# Substitutions in a minibinder against a LacI family transcriptional regulator

The target was a LacI family transcriptional regulator from the Burkholderia cepacia complex.

Target sequence: MKSKHDHVTSELGGSDLLPMPERPAYMAAPWFAALCVEIQRANVTAVAARMGVSRVNLSLFVHGKGEYRVGGRAKPNLMEARYRRAFKQIVCPHTAAVVEVDDCRVIALRPAPTHNPLQLAHWQCCQRCPYRPK

Starting binder: DDDDDDEDARKLFEEIMDAVVFIEEAKDEDDDDIDIEELEKVIKKLFKFAKKAGLDKYIKQVKKIKKKLEKGDKDVVDELLEILEDVWEIYED

Co-folded model of the target and the binder:
């Protein structure tokens, strides 16, 4: 019988070096996923221009390279500010309307509106939305 | 084909890329917060890199930018970033 670590080894994919920190903490944030969606819709050059940064800076940021690496000296919060300034108005995936992201907070962060089927459908969409405020 | 030149160019490239991030952080705060001494260091590193890498086109552009910086032209930051983007595209890994 193998050791009690069979489950853990299977969970880790059988590699003790698997938790290599090549993904900085900011990459787990929903706004980072939303930024990547915008890059997919257009390209890095266009998104960088809209955010007021060089393509080099944005590319380093989305790949976690250079000073954006774990333990680097760059400030991911400044990139977040650039993103939110540039994309403060979005097309809502549920309504297809142009909305301000701050207005999404009112809808997304309320309790589930189970008494109203239309509001519930919108709210459910917001729970999976890349622009969902936290 | 010198190993020393190749190693030096790669180190300069990495230093330049790191500097891009910090230049743009300073730019976000205000034009007055841009460190002229840091810009001069980046321009010097870029000049060394372009010379070692044989990028004659960019050597001329960097000299022009250096003269603009000495005159206090604030547009030099945007021109410098354009050159750094072009160089990045050539050497990205």
């Amino acid at each position: 019988m193998k050791s009690k670590h069979d489950h853990v080894t299977s969970e880790l994919g059988g590699s003790d070096l698997l938790p290599m920190p090549e993904r900085p903490a900011y990459m787990a944030a929903p706004w980072f996923a939303a930024l990547c969606v915008e890059i997919q819709r257009a390209n890095v050059t266009a998104v960088a221009a809209r955010m007021g940064v060089s393509r080099v800076n944005l590319s380093l940021f989305v790949h976690g390279k250079g000073e954006y690496r774990v333990g680097g000296r760059a400030k991911p919060n400044l990139m977040e500010a650039r993103y939110r300034r540039a994309f403060k108005q979005i097309v809502c995936p549920h309504t297809a309307a142009v909305v301000e992201v701050d207005d999404c907070r009112v809808i997304a962060l309320r309790p589930a509106p189970t008494h109203n089927p239309l509001q519930l459908a919108h709210w459910q969409c917001c729970q999976r939305c890349p622009y969902r405020p936290k | 084909d010198d190993d020393d030149d190749d190693e030096d160019a790669r180190k300069l490239f990495e230093e330049i890329m790191d500097a891009v991030v910090f230049i743009e952080e300073a730019k976000d705060e205000d034009d007055d917060d841009i460190d002229i001494e840091e810009l001069e260091k980046v321009i010097k590193k870029l000049f060394k890199f372009a010379k070692k890498a044989g990028l004659d086109k960019y050597i001329k552009q960097v000299k022009k930018i250096k003269k603009k910086l000495e005159k206090g032209d604030k547009d030099v930051v945007d021109e410098l970033l354009e050159i750094l983007e072009d160089v990045w595209e050539i050497y990205e890994d």

All structures and binding effects described here were computational predictions rather than experimental measurements.

## Glu24Trp

In the starting binder, the initial reference, Glu24 lay against target Val53 and Ser54 and hydrogen-bonded with Ser54, Asn57 and, through its backbone, Arg82. With tryptophan there, the variant ranked far lower and was set aside. No reliable binding mode emerged, probably because an indole could not reproduce the carboxylate's hydrogen bonds.

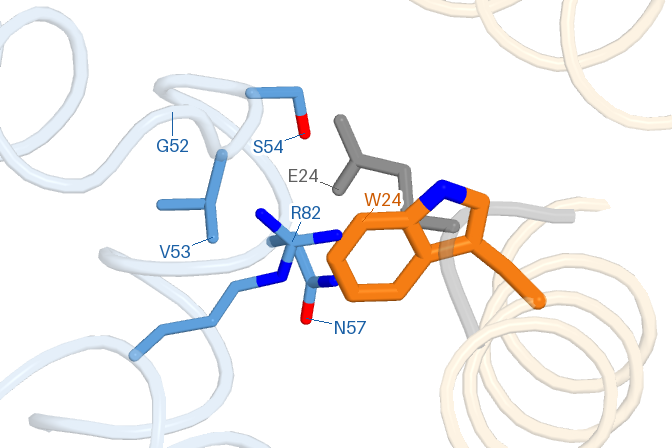
Glu24Trp beside target Val53, Ser54, Asn57 and Arg82, with the old side chain gray, the new one orange and target residues blue. These views use one predicted model apiece and draw its polar contacts as dashes; some don't hold up in repeat predictions, and the text doesn't count them.

## Phe22Asp/Leu84Lys/Glu92Leu

Binder Phe22 rested on target Glu67 and Arg73, Leu84 grazed Val56, and Glu92 formed a salt bridge with Arg55. Replacing all three was predicted to be strongly deleterious. The complex could not be modelled with confidence, and no single substitution could be blamed.

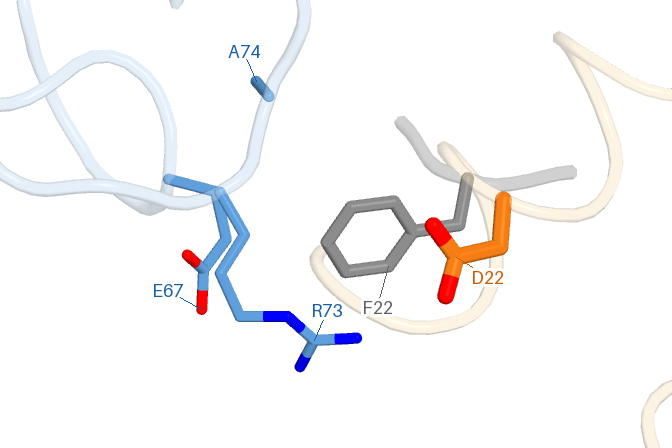
Phe22Asp, overlaid on the reference pose, near target Glu67, Arg73 and Ala74.

## Leu84Val

Leu84, in the binder's fourth helix, made only marginal contact with target Val56. The valine variant ranked higher and became the reference. Valine touched Val56 just as lightly, so the contacts did not explain the gain.

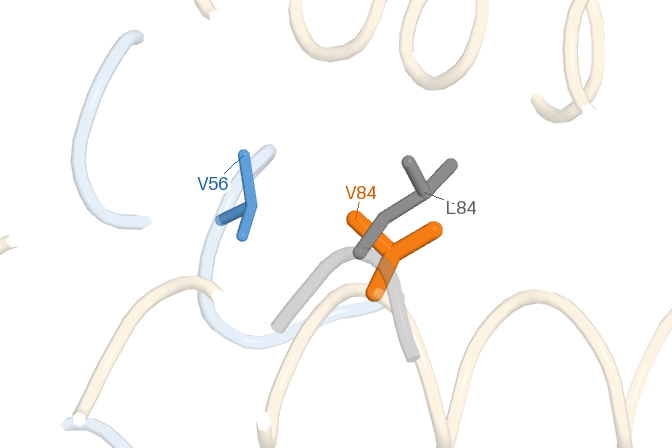
Leu84Val beside target Val56.

## Asp18Tyr/Val21Ser/Glu89Trp

Binder Asp18 sat against the like-charged target Glu67, Val21 against Asn57 and Tyr68, and Glu89 just within reach of Arg55. This variant was expected to be a much weaker binder and was discarded. Its placement was uncertain; losing the nonpolar valine or adding large rings could each have contributed.

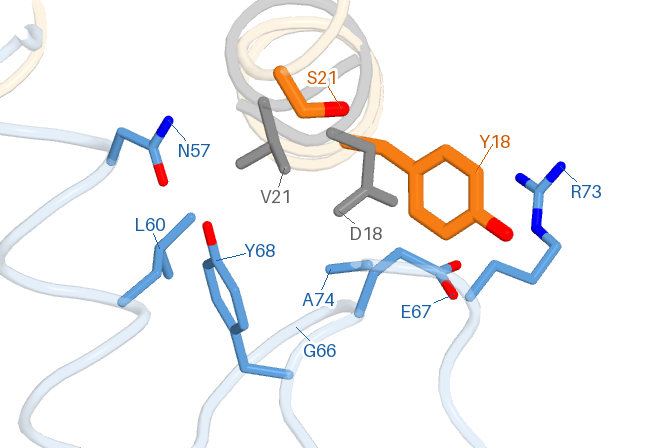
Asp18Tyr/Val21Ser, overlaid on the reference pose, near target Asn57, Glu67 and Tyr68.

## Val20Ala

Val20, in the binder's first helix, brushed target Ser54. Shortening it was predicted to be deleterious, and valine stayed. Alanine made no persistent target contact, suggesting that valine's bulk helped at the interface edge or within the binder.

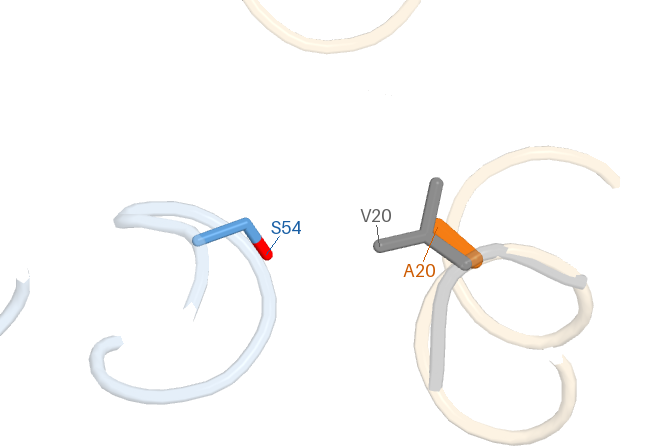
Val20Ala beside target Ser54.

## Asp18Glu

This substitution lengthened binder Asp18, which touched target Glu67, while preserving its charge. The variant ranked below the reference. Glu18 lay against target Gly66 instead. Binder Val20 gained contacts with target Val56 and Asn57, and Val21 with Ala74, while binder Glu29 left Leu78. The longer side chain may have shifted the helix unfavorably.

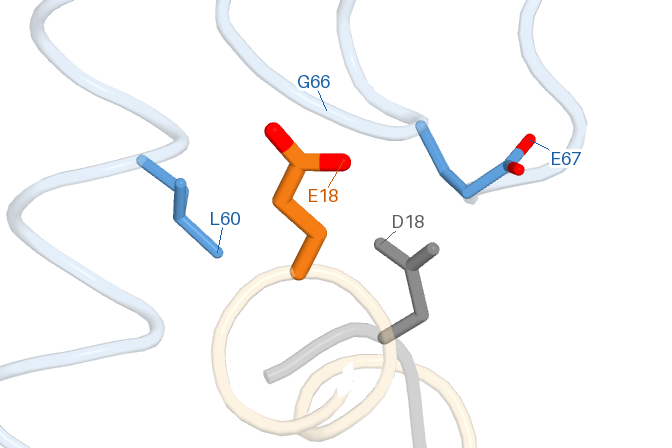
Asp18Glu near target Leu60, Gly66 and Glu67.

## Phe22Gly/Glu25Phe/Glu92Trp

Binder Phe22 contacted target Glu67 and Arg73, and Glu92 paired with Arg55. Glu25 lay along Ala74, Lys75 and Leu78, hydrogen-bonding to the Lys75 backbone. A far lower ranking ruled the combination out. No dependable pose was found, perhaps reflecting the lost polar interactions, a helix loosened by glycine, or both.

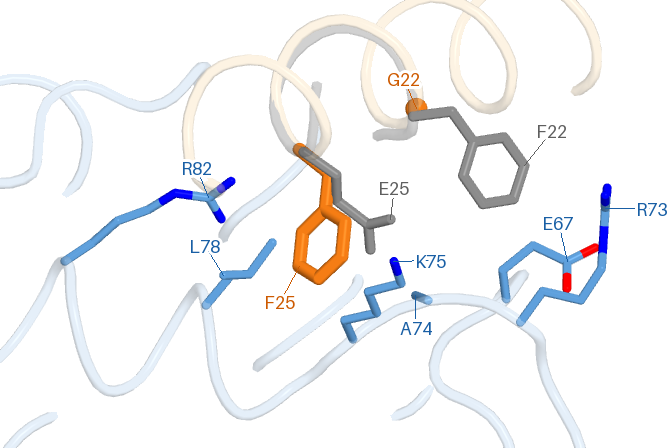
Phe22Gly/Glu25Phe, overlaid on the reference pose, near target Glu67, Arg73, Lys75 and Leu78.

## Phe22Met

Here only binder Phe22, lying against target Glu67 and Arg73, was replaced. The variant was expected to be a weaker binder and was not retained. Methionine reached the same partners, so the contacts left the decline unexplained, although a rigid ring may have suited this position better than a flexible chain.

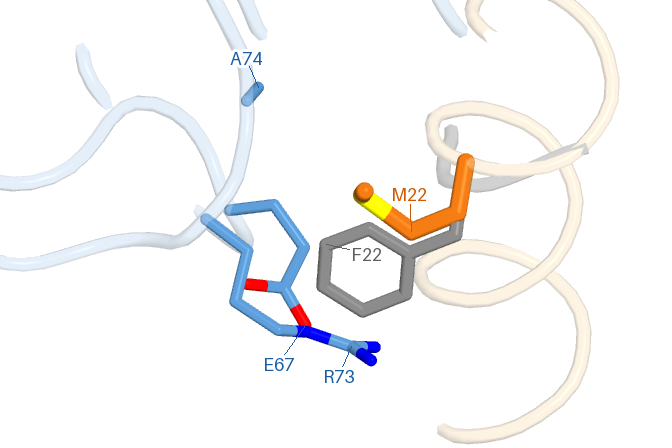
Phe22Met, with the old binder overlaid on the new pose, near target Glu67, Arg73 and Ala74.

## Glu24Gly

Glycine removed the side chain with which binder Glu24 hydrogen-bonded to target Ser54 and Asn57. The predicted effect was severely deleterious, and glutamate was kept. As with tryptophan, no credible complex formed. That both a larger and a smaller residue fared so poorly pointed to a need for the carboxylate itself.

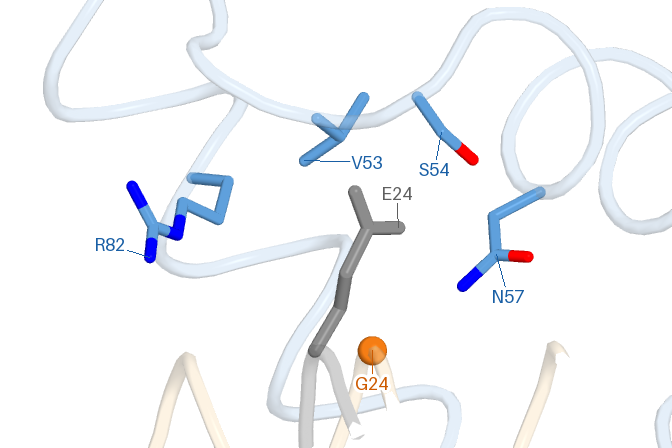
Glu24Gly near target Val53, Ser54, Asn57 and Arg82.

## Glu25Trp

Binder Glu25 hydrogen-bonded to the target Lys75 backbone and touched Ala74 and Leu78. Tryptophan ranked lower, leaving the reference unchanged. The ring spread across target Val53, Asn57, Leu78, Met79 and Arg82 and hydrogen-bonded to Tyr68. However, the Lys75 backbone bond disappeared, as did binder Glu29's salt bridge to Lys75 and Glu24's backbone bond to Arg82. Broader packing apparently did not repay these polar losses.

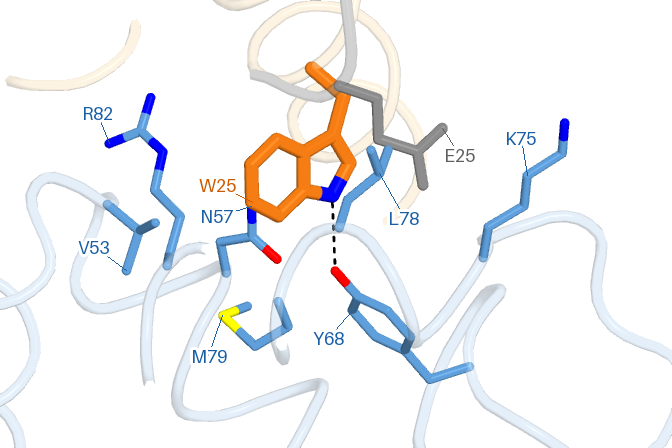
Glu25Trp among target Val53, Asn57, Tyr68, Lys75, Leu78, Met79 and Arg82.

## Phe22Trp/Asp31Gly/Trp88Tyr

Binder Phe22 touched target Glu67 and Arg73, the loop residue Asp31 had no lasting target contact, and Trp88 rested on Val56. Together the substitutions were predicted to be beneficial, and all were carried into a new reference. Tyr88 kept the Val56 contact and added a hydrogen bond to target Ser59, while neither Trp22 nor Gly31 steadily engaged the target. The new bond was a plausible contributor, but no substitution was isolated.

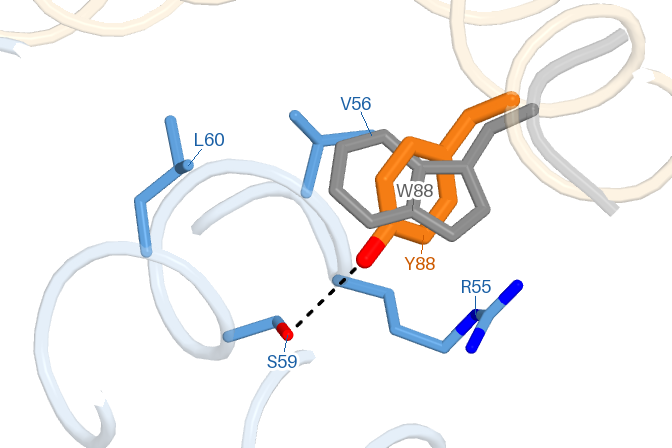
Trp88Tyr near target Arg55, Val56, Ser59 and Leu60.

## Glu24Tyr/Glu25Leu/Glu89Ser

Binder Glu24 hydrogen-bonded to target Ser54 and Asn57, Glu25 bonded to the Lys75 backbone, and Glu89 now formed a salt bridge with Arg55. Without these glutamates, the variant ranked far lower and was dropped. Its binding mode was unresolved. Given the earlier single substitutions, losing Glu24 might have been enough.

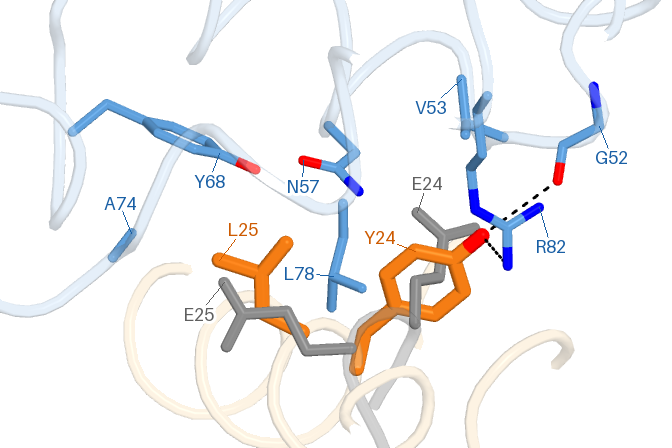
Glu24Tyr/Glu25Leu near target Val53, Asn57, Tyr68, Leu78 and Arg82.

## Glu25Leu/Tyr88Leu/Glu89Gln

These substitutions altered binder Glu25 at the target Lys75 backbone, Tyr88 at Val56 and Ser59, and Glu89 at Arg55. Much weaker binding was expected, so none was adopted. No trustworthy pose remained even with Glu24 intact, possibly because polar anchors were removed from both contacting helices at once.

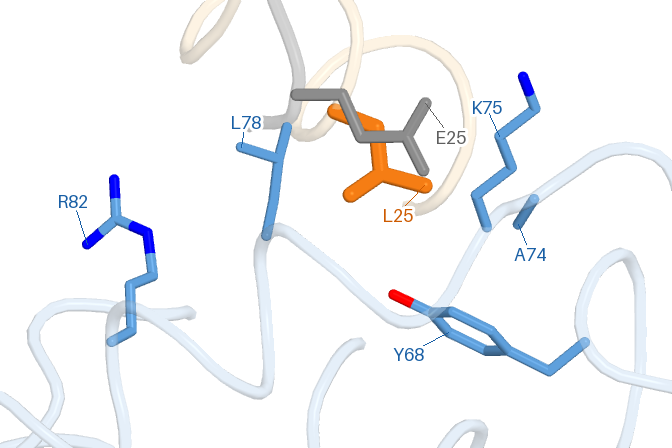
Glu25Leu near target Ala74, Lys75 and Leu78.

## Glu25Lys

This substitution reversed the charge of binder Glu25, beside target Ala74, Lys75 and Leu78. It was predicted to be deleterious and was not kept. Lys25 retained only the Leu78 contact. Binder Trp22 reached target Glu67, Arg73 and Ala74, but Val21 left Asn57 and Glu29 lost its salt bridge to Lys75. Like tryptophan, lysine could not accept a backbone hydrogen bond, and its charge probably suited this basic surface poorly.

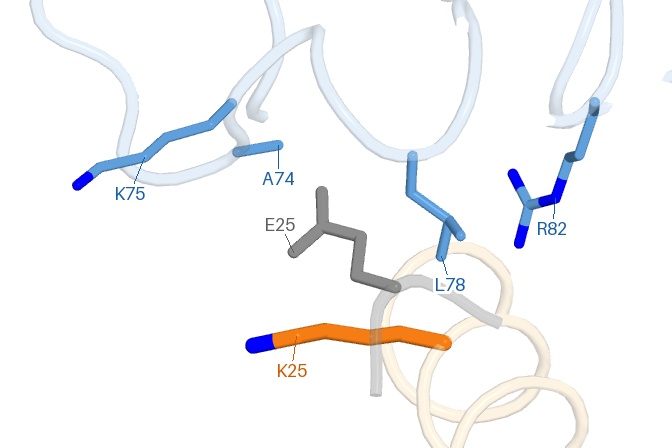
Glu25Lys near target Ala74, Lys75, Leu78 and Arg82.

## Leu81Ile

Binder Leu81, in the fourth helix, had no consistent target contact. Its isomer ranked higher, and this variant became the reference. Ile81 only skimmed target Ser54, so the benefit may have come partly from packing within the binder.

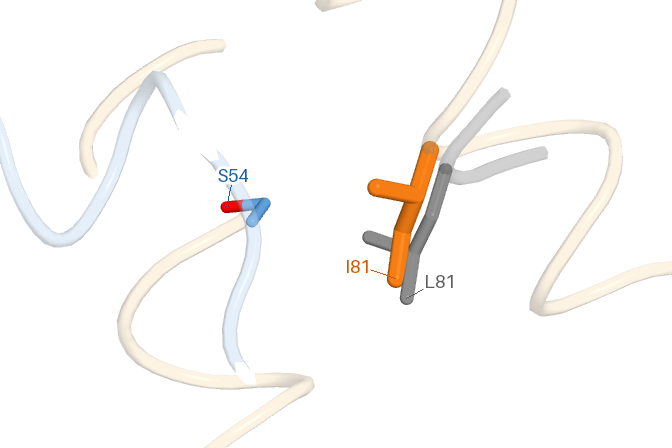
Leu81Ile beside target Ser54.

## Glu85Arg

Binder Glu85 lay across target Ser54, Arg55 and Val56, with hydrogen bonds to Arg55 that included its backbone. The arginine variant was expected to be a far weaker binder and was rejected. It could not be placed reliably, probably because a positive hydrogen-bond donor had replaced an acceptor facing Arg55.

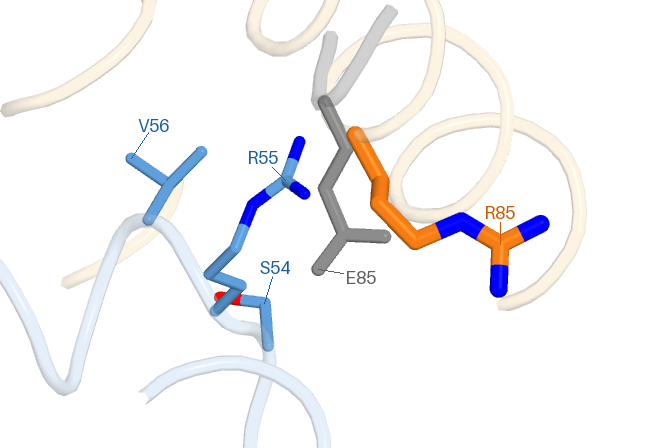
Glu85Arg near target Ser54, Arg55 and Val56.

## Asp18Gly/Asp28Glu/Gln61Leu

Binder Asp18 now touched target Gly66 and Glu67 and hydrogen-bonded to the Glu67 backbone. Asp28 formed a salt bridge with Arg82, while Gln61 had no stable target contact. The combination was predicted to be roughly neutral, and the reference stood. Glu28 paired with both Arg82 and Arg85 and touched Leu78, whereas Gly18 and Leu61 made no sustained contact. Gains and losses may have cancelled.

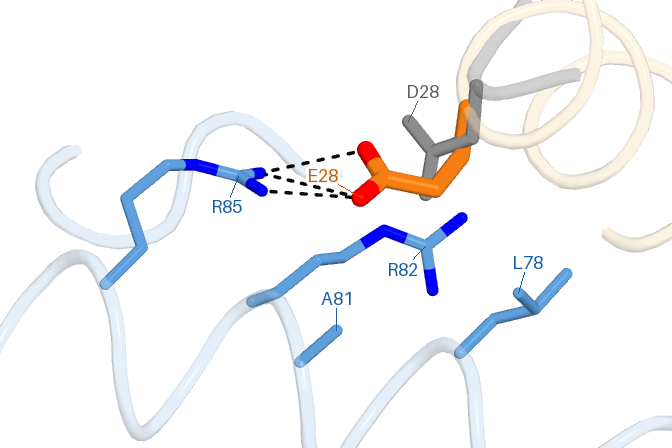
Asp28Glu near target Leu78, Arg82 and Arg85.

## Met17Leu

Binder Met17 rested on target Val56. Leucine ranked about level with it and was not carried forward. Leu17 touched both Val56 and Leu60, while binder Asp18 lost contact with Gly66. Either nonpolar side chain seemed adequate for this hydrophobic patch.

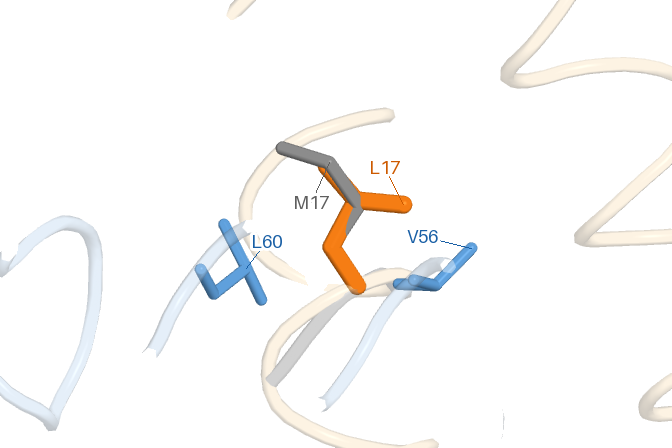
Met17Leu beside target Val56 and Leu60.

## Ile81Ser

Binder Ile81 lightly touched target Ser54. With serine, the variant ranked much lower, and isoleucine was retained. Ser81 had no regular target contact, but so small a loss hardly explained the fall. As leucine had also been tolerated, hydrophobic bulk here probably supported the binder's own structure.

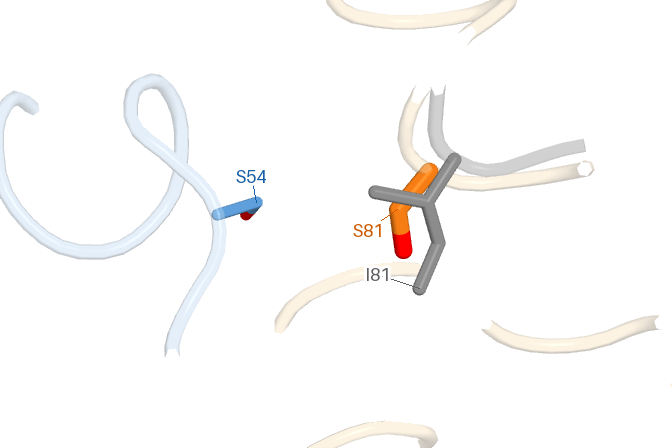
Ile81Ser beside target Ser54.

## The final design and the target's preferences

The best design carried Phe22Trp/Asp31Gly/Leu81Ile/Leu84Val/Trp88Tyr. It ranked far higher than the starting binder, with a confidently predicted interface.

Final binder: DDDDDDEDARKLFEEIMDAVVWIEEAKDEDGDDIDIEELEKVIKKLFKFAKKAGLDKYIKQVKKIKKKLEKGDKDVVDELIEIVEDVYEIYED

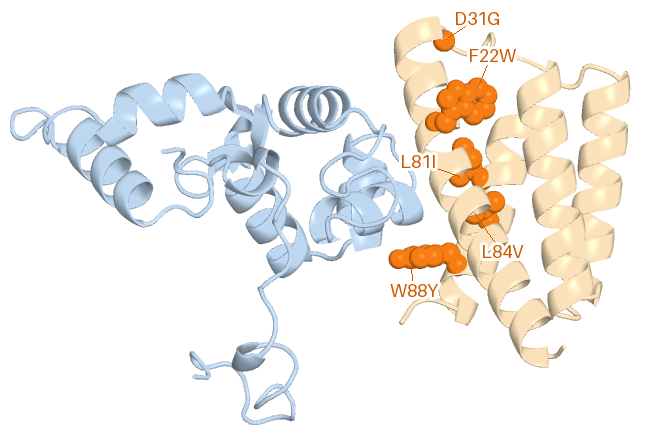
The final complex, with the target pale blue, the binder pale orange and side chains differing from the start as orange spheres.

The predictions favored acidic binder residues facing the target's basic side chains and backbone donors. The clearest preferences were Glu24 at target Ser54 and Asn57, Glu85 at Arg55, and Glu25 at the Lys75 backbone. Binder Asp28 and Glu29 added salt bridges to Arg82 and Lys75, and aspartate was preferred over glutamate at position 18.

Nonpolar contacts complemented these anchors: methionine or leucine at binder position 17 against target Val56, and Val21 against Asn57 and Tyr68. Tyr88 met both Val56 and Ser59, although its benefit was never separated from those of Trp22 and Gly31. At the margin, the predictions favored Val20, Val84 and Ile81. They disfavored replacing Glu24, trading Glu25 for bulk, placing positive charge at binder position 25 or 85, substituting methionine for Phe22, and putting a small polar residue at position 81.